Target, a bacterial tRNA (guanine-N(1)-)-methyltransferase: MILLKFNINKIGKDLILLDILRIITIFPNLFDSFSNIGVVGKAIQSKKVSLSVHDLRNFGVGKHMSVDDTQYGGGPGMVMRPEPFYDTVEFLKKFHNEKPYVILTGPKGNTLNSKKINQLGKKKCIYILCGRYEGVDQRVQDLVVDEEISIGSYILSGGEIPAMVIADSLIRKIPNVLGSSESTLNETFSENILGKKKEPVYTKPRIFKGLAVPEVLLEGNHKKIDDWRKKMRK

Starting binder, a 116-residue nanobody: QVQLVESGGGLVQPRGSLRLSCAASGFPFGFFSMSWYRQAPGKEREMVSTIGGPSGYTNYSDSVKGRFTISRDNAKNTVYLHMNSLKPEDTAVYYCNARLSKDGPWGQGTQVTVSS

In silico complex, binder last:
Amino acid sequence: MILLKFNINKIGKDLILLDILRIITIFPNLFDSFSNIGVVGKAIQSKKVSLSVHDLRNFGVGKHMSVDDTQYGGGPGMVMRPEPFYDTVEFLKKFHNEKPYVILTGPKGNTLNSKKINQLGKKKCIYILCGRYEGVDQRVQDLVVDEEISIGSYILSGGEIPAMVIADSLIRKIPNVLGSSESTLNETFSENILGKKKEPVYTKPRIFKGLAVPEVLLEGNHKKIDDWRKKMRK
Amino acid sequence: QVQLVESGGGLVQPRGSLRLSCAASGFPFGFFSMSWYRQAPGKEREMVSTIGGPSGYTNYSDSVKGRFTISRDNAKNTVYLHMNSLKPEDTAVYYCNARLSKDGPWGQGTQVTVSS
């Protein structure tokens, strides 16, 4: 029996079990607005998820607390050292019982999609490692990372934006985070519409720049509206 | 063990001021965001203010903006809430919270009562 008054039900009816989400980055300030505004901020404030952002430089190497160095074998730019990531993950593990699922954001990773988000949502604890420079020492992947995830076939300046994409897409699927659970039922790529793109939507005004709202949406015939929507999904 | 101990509550007249403190132990205080929540009789617990760990970024609910100030002292593992221009609507038990997990940890709370 799970008592509603304790609100300790960790098994959601919508298959999202996520409790702990930690982001590890050299730019923690990038996440200040992200964690405090909109749907994500509301979810955190109402304790639907615990998001924390951690400064990788707290475990930097040497007197300068370095997180990067030149490549062995030569090559352009700097590569992130393995010690800061390893040490940060091992340290943070001490403060919860759940085994973290550790993600590295990077272009070589498995592409994020709605199916991947549902799979990740079943993890109770996720750590996201944000890469910078020319990449992260391979031994971080060998020793620490469970999965590398890409948000698409393009290169970004760092893994922080991909981390926001992963976090946002997970958090918006948590029950009672959005105003209506029905708002996710027919969203683009959902199973409810067989993975198709959502139908076109219209709002006021009825005519904009000579383009009118389709008459079927204005006539009030629910069956015709539903038929039109099914037809327009791609 | 993680412990959060609130103090500084009390009975105060309208337009008065109070400073709440929350002493924290058992976790790396400076790594985590700290929040104040409050719960009035018959109501759900609501966020009052949050202060970030690394950045010190602060956020306030609309009902307390301009009247309350959150701060932290990482050397003392303590978070504070300075409450000014208090109103009867601010009467509640005030709790501090660390972002270790969604279910906690919570302190035991400190009562703030603003007389009408």

The site spans target strands around Arg22 and Ser50 to His54, neighbouring helices, and loops carrying Asp19 and Lys47. The binder's CDR1 rests on a largely aromatic patch that includes target Phe59, Phe91 and Phe95. CDR2 meets target Asp32 and Asn36, CDR3 hydrogen-bonds through its backbone to the strands and loops, and framework residues cover target Gln45 and Lys47. Numbering is sequential along each chain, with no antibody scheme. All structures and binding effects here are computed predictions rather than laboratory measurements.

Each trial is compared with the reference, meaning the best design so far. Mutations are always in the binder.

Trial 1 combines Leu100→Gln and Asp103→Tyr in CDR3, and this variant should bind far less tightly than the reference. The nanobody shifts to a different pose. Position 100 loses its backbone hydrogen bond to target Arg22 and only grazes target Pro28, Asn29 and Asp32. Binder Asp103 sits near the like charge of target Asp19, whereas Tyr103 lies against target Asp32, Ser33, Asn36 and Ile37, hydrogen-bonding to that serine. Any relief of repulsion apparently fails to make up for losing the original arrangement. Neither mutation is kept.

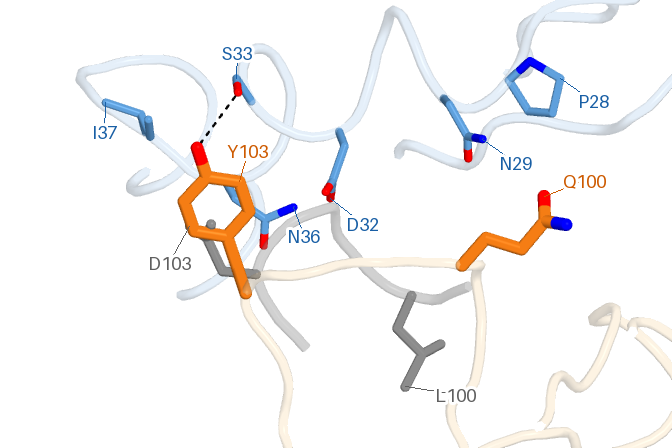
Leu100→Gln and Asp103→Tyr near target Pro28, Asp32, Ser33 and Asn36, with the old binder laid onto the new pose, old side chains in gray, new ones in orange and target residues in blue. Throughout, dashed lines are the polar contacts of just the one model drawn; the description keeps to bonds found in a majority of the models.

Trial 2 is Phe32→Tyr with Lys102→His; relative to the reference, predicted binding deteriorates sharply. In the reference, CDR1's Phe32 lies against target Arg22, Ser52 and His54, while CDR3's Lys102 runs along target Asp19, Lys48 and Val49. The variant cannot be placed reliably, so there are no new contacts to read. The added hydroxyl or the shorter histidine could be responsible, and both mutations are dropped.

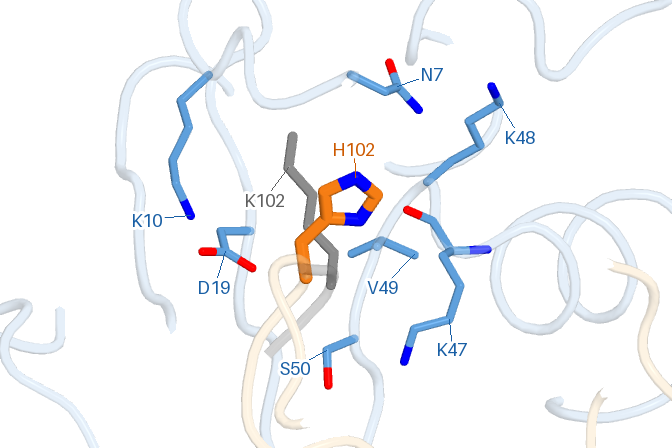
Lys102→His, laid onto the earlier design's pose, near target Asp19, Lys47, Lys48 and Val49.

If you make Ser55→Thr and Lys102→Arg, as in trial 3, predicted binding goes up. In CDR2, Thr55 keeps serine's hydrogen bond to target Asp32 and, with its extra methyl group, also nestles against target Pro28, Asn29 and Asp32. Arg102 retains lysine's contacts, reaches target Lys47 and hydrogen-bonds to the backbone of target Leu18. Nearby, binder Arg99 gains packing against target Ser50, while binder Ser101 loses a backbone hydrogen bond to target Lys47. Both mutations extend the existing chemistry, but this trial cannot divide the credit. The pair enters the reference.

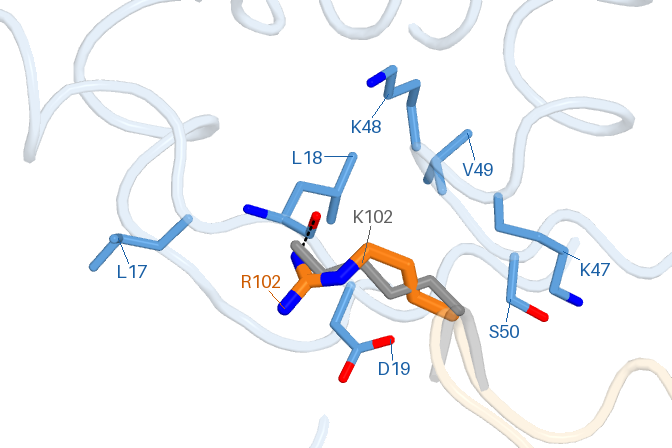
Lys102→Arg beside target Leu18, Asp19 and Lys47 to Val49.

Next to the reference, trial 4's Phe32→Thr and Ser101→Trp variant is predicted to bind far worse. It removes the ring lying on target Arg22 and His54 and puts a bulky indole where a small CDR3 serine touches target Ile20. No dependable pose emerges, so lost packing and crowding are both only possibilities. The reference stays as it is.

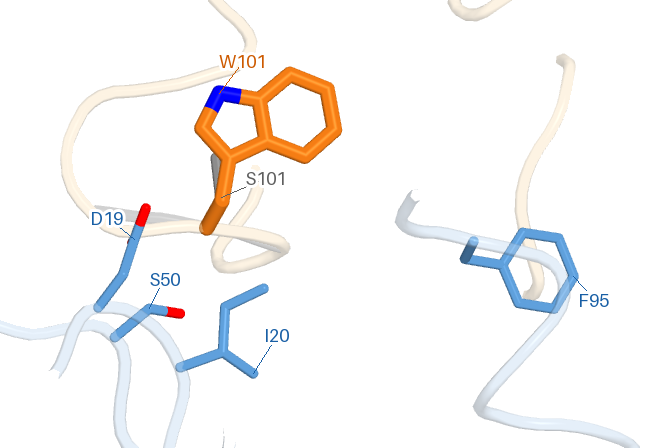
Ser101→Trp with target Asp19, Ile20, Ser50 and Phe95.

Trial 5, Thr55→Ser, is worth a look because this lone reversal impairs predicted binding. Serine still hydrogen-bonds to target Asp32 but gives up the packing against target Pro28, Asn29 and Asp32. With binder Arg102 unchanged, the likely lesson is that threonine's methyl group contributes in its own right. Thr55 stays.

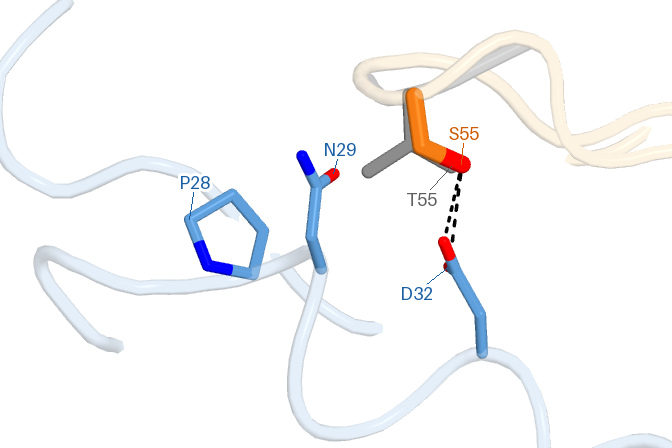
Thr55→Ser beside target Pro28, Asn29 and Asp32.

The Phe32→Ser variant of trial 6 should bind far less tightly than the reference. Phenylalanine offers a broad, flat face to target Arg22, Ser52 and His54, and with serine there the binder has no trustworthy placement. Since nothing else changes, the ring looks like an anchor, and its loss could be enough to explain trial 4 too. Phe32 is retained.

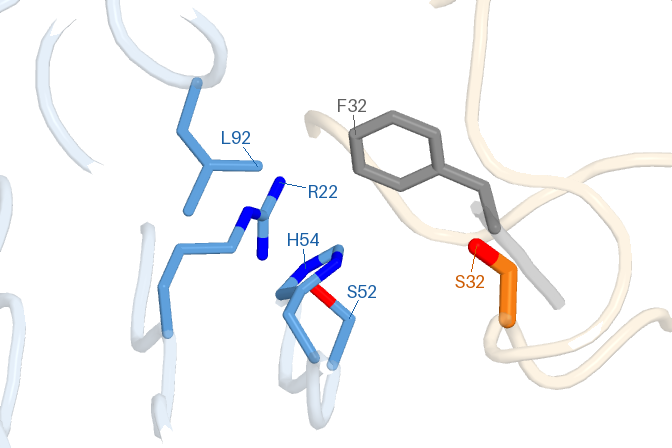
Phe32→Ser with target Arg22, Ser52, His54 and Leu92.

Trial 7 pairs Pro28→Ile with Thr55→Ser; against the reference, computed binding deteriorates severely. The binder's Pro28, in CDR1, normally sits on target Phe91 and Phe95, but this variant yields no reliable pose. The drop exceeds that for Thr55→Ser alone, suggesting that isoleucine does further harm, perhaps because proline's compact ring shapes the loop or fits the patch better. Both mutations are discarded.

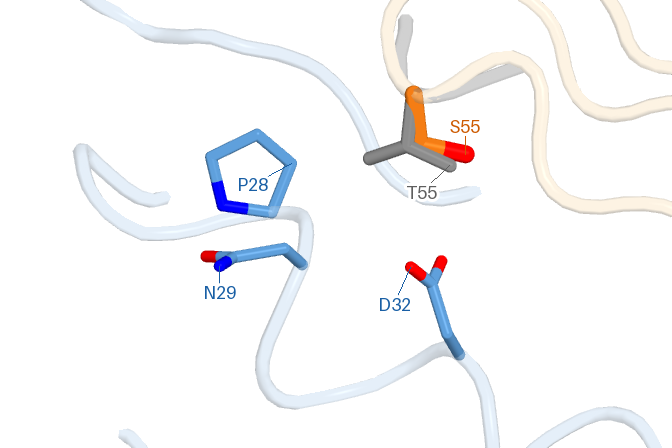
Thr55→Ser, laid onto the earlier design's pose, beside target Pro28, Asn29 and Asp32.

Make Ser33→Pro and Leu100→Ile, as trial 8 does, and modelled binding rises. The binder's Ser33, in CDR1, has no steady target contact, and proline there only brushes target Ser52, while neighbouring binder Phe32 loses its contact with that serine in this model. Ile100 keeps the backbone hydrogen bond to target Arg22 and adds hydrophobic contact with target Phe95. The gain could come from that packing, from proline stiffening CDR1, or from both. The two are carried forward.

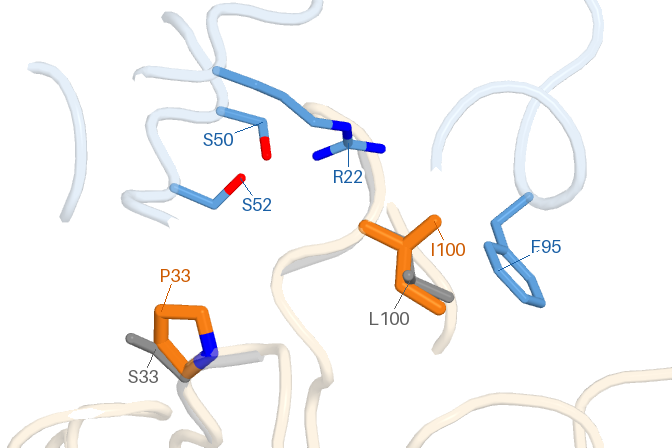
Ser33→Pro and Leu100→Ile with target Arg22, Ser50, Ser52 and Phe95.

Compared with that reference, the Arg99→Glu variant of trial 9 is expected to bind better. In CDR3, Arg99 lies against target Ile44, Ser50 and Leu51, with hydrogen bonds to the latter two. Glutamate gives up target Ile44 and Leu51, but still touches and hydrogen-bonds to target Ser50, and it forms a salt bridge with target Lys47. Complementing that lysine's positive charge seems to be worth more than arginine's wider contact. Glu99 joins the reference.

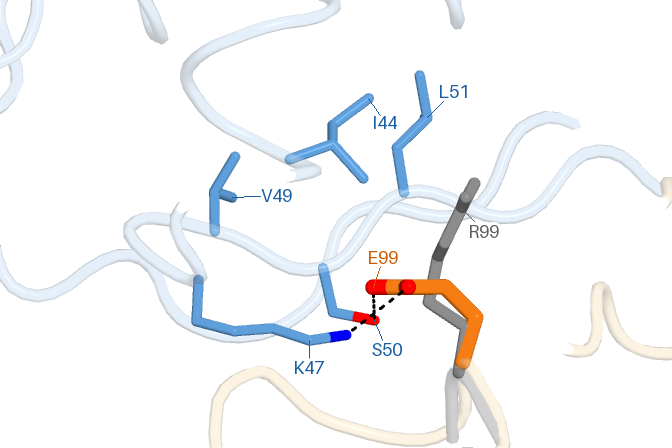
Arg99→Glu among target Ile44, Lys47, Ser50 and Leu51.

Tyr57→Ser, trial 10, deserves a look because it hardly moves predicted binding. This CDR2 tyrosine covers target Asp32 and Asn36, whereas serine reaches only Asp32, and binder Asn59 also loses its hydrogen bond to target Asn36. These contacts with Asn36 therefore appear to contribute little. With no gain, the reference keeps Tyr57.

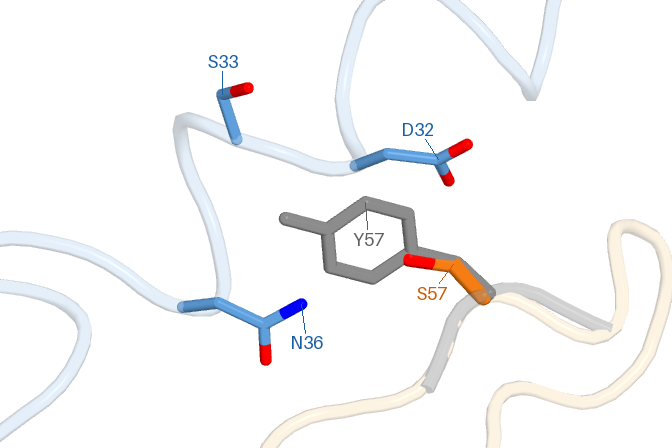
Tyr57→Ser beside target Asp32, Ser33 and Asn36.

In trial 11, the Tyr57→Trp and Ser101→Arg variant should bind about as well as the reference. Tryptophan covers the same target residues as tyrosine, though the hydrogen bond from binder Asn59 to target Asn36 again disappears. Arg101 still touches target Ile20 and adds salt bridges to target Asp19 and Glu98. The contacts don't explain the lack of gain; the cost of desolvating and ordering an arginine may cancel the benefit, or the mutations may offset each other. Neither is adopted.

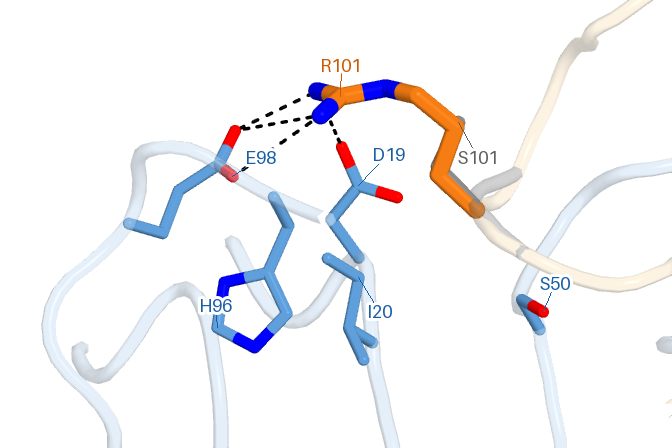
Ser101→Arg with target Asp19, Ile20 and Glu98.

Trial 12 is Glu99→Met; relative to the reference, predicted binding deteriorates. Methionine rests against target Ile44 and Ser50, and its backbone hydrogen-bonds to that serine, but an uncharged side chain cannot keep the salt bridge to target Lys47. This supports the idea that charge matters more than hydrophobic contact here. Glu99 stays.

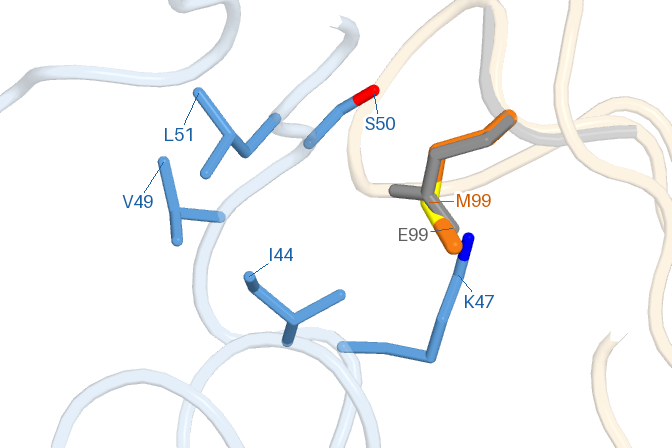
Glu99→Met among target Ile44, Lys47 and Ser50.

If you make Pro28→Leu and Glu99→Val, as in trial 13, expected binding goes down. Binder Leu28 loses target Phe91 and only skims target Phe95, while Val99 touches target Ser50 without the salt bridge or hydrogen bond. Binder Val2 and Phe32 pick up contact with target Phe95, and Phe32 also with target Leu92, apparently without compensating. Either mutation could account for the loss, and neither is kept.

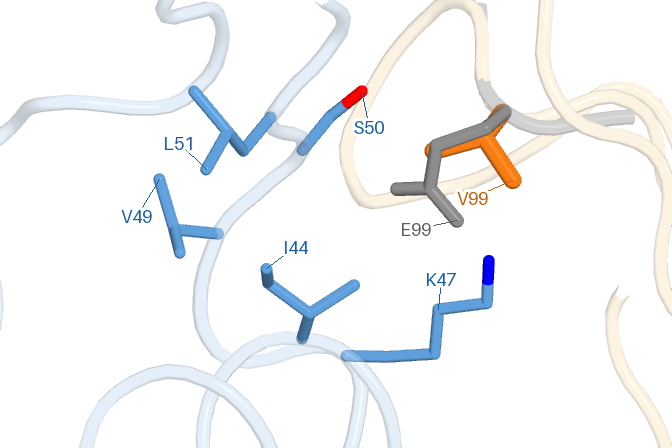
Glu99→Val among target Ile44, Lys47 and Ser50.

Next to the reference, trial 14's Ile100→Leu and Ser101→Thr variant is predicted to bind about equally well. Leu100 keeps the backbone hydrogen bond to target Arg22 but no longer reaches target Phe95, and Thr101 touches target Ile20 as serine does. Unless threonine masks a loss, isoleucine's extra packing is dispensable. That hints at a role for binder Pro33 in trial 8, although no variant isolates it. The reference is unchanged.

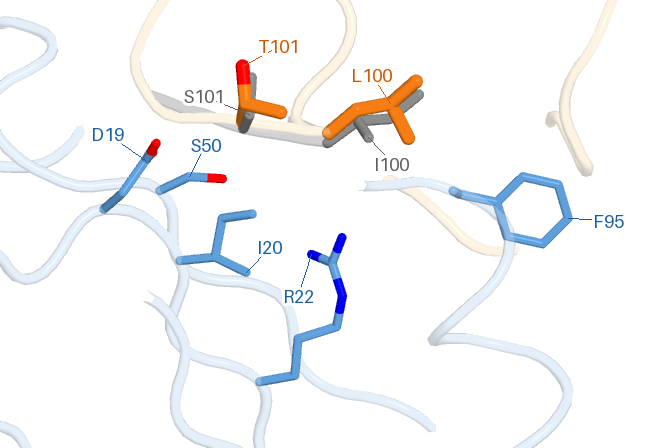
Ile100→Leu and Ser101→Thr with target Ile20, Arg22 and Phe95.

The best design overall is the one from trial 9, carrying Ser33→Pro, Ser55→Thr, Arg99→Glu, Leu100→Ile and Lys102→Arg. Its interface is modelled with confidence, and it is predicted to bind far better than the start.

Final binder: QVQLVESGGGLVQPRGSLRLSCAASGFPFGFFPMSWYRQAPGKEREMVSTIGGPTGYTNYSDSVKGRFTISRDNAKNTVYLHMNSLKPEDTAVYYCNAEISRDGPWGQGTQVTVSS

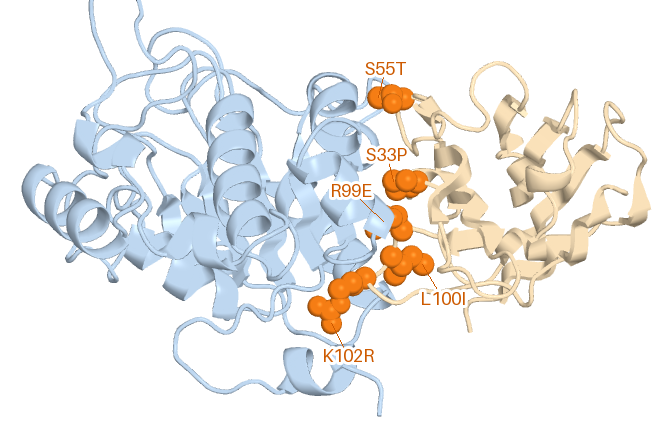
The whole final complex, with the target pale blue, the binder pale orange and side chains that differ from the start as orange spheres.

Against this target, the predictions favor a binder with phenylalanine at 32 lying on target Arg22 and His54, threonine at 55 both packing and hydrogen-bonding at target Asp32, and glutamate at 99 pairing with target Lys47. Single mutations support each of these. On the weaker evidence of paired mutations, they also favor binder Pro28 on the aromatic patch, Pro33 in CDR1 and the long, positive Arg102 by target Leu18 and Asp19. Binder position 100 appears to accept isoleucine or leucine, with its backbone bonded to target Arg22.

There is more freedom at binder position 57, which tolerates serine or tryptophan, and at 101, which tolerates threonine or arginine, though none of those variants brings a predicted gain. The predictions argue against shrinking Phe32, trimming Thr55 to serine or making Glu99 hydrophobic. They also suggest caution with Tyr32, Ile28, Leu28, Gln100, Trp101, His102 and Tyr103 in the binder, each seen only in a pair that lowers predicted binding.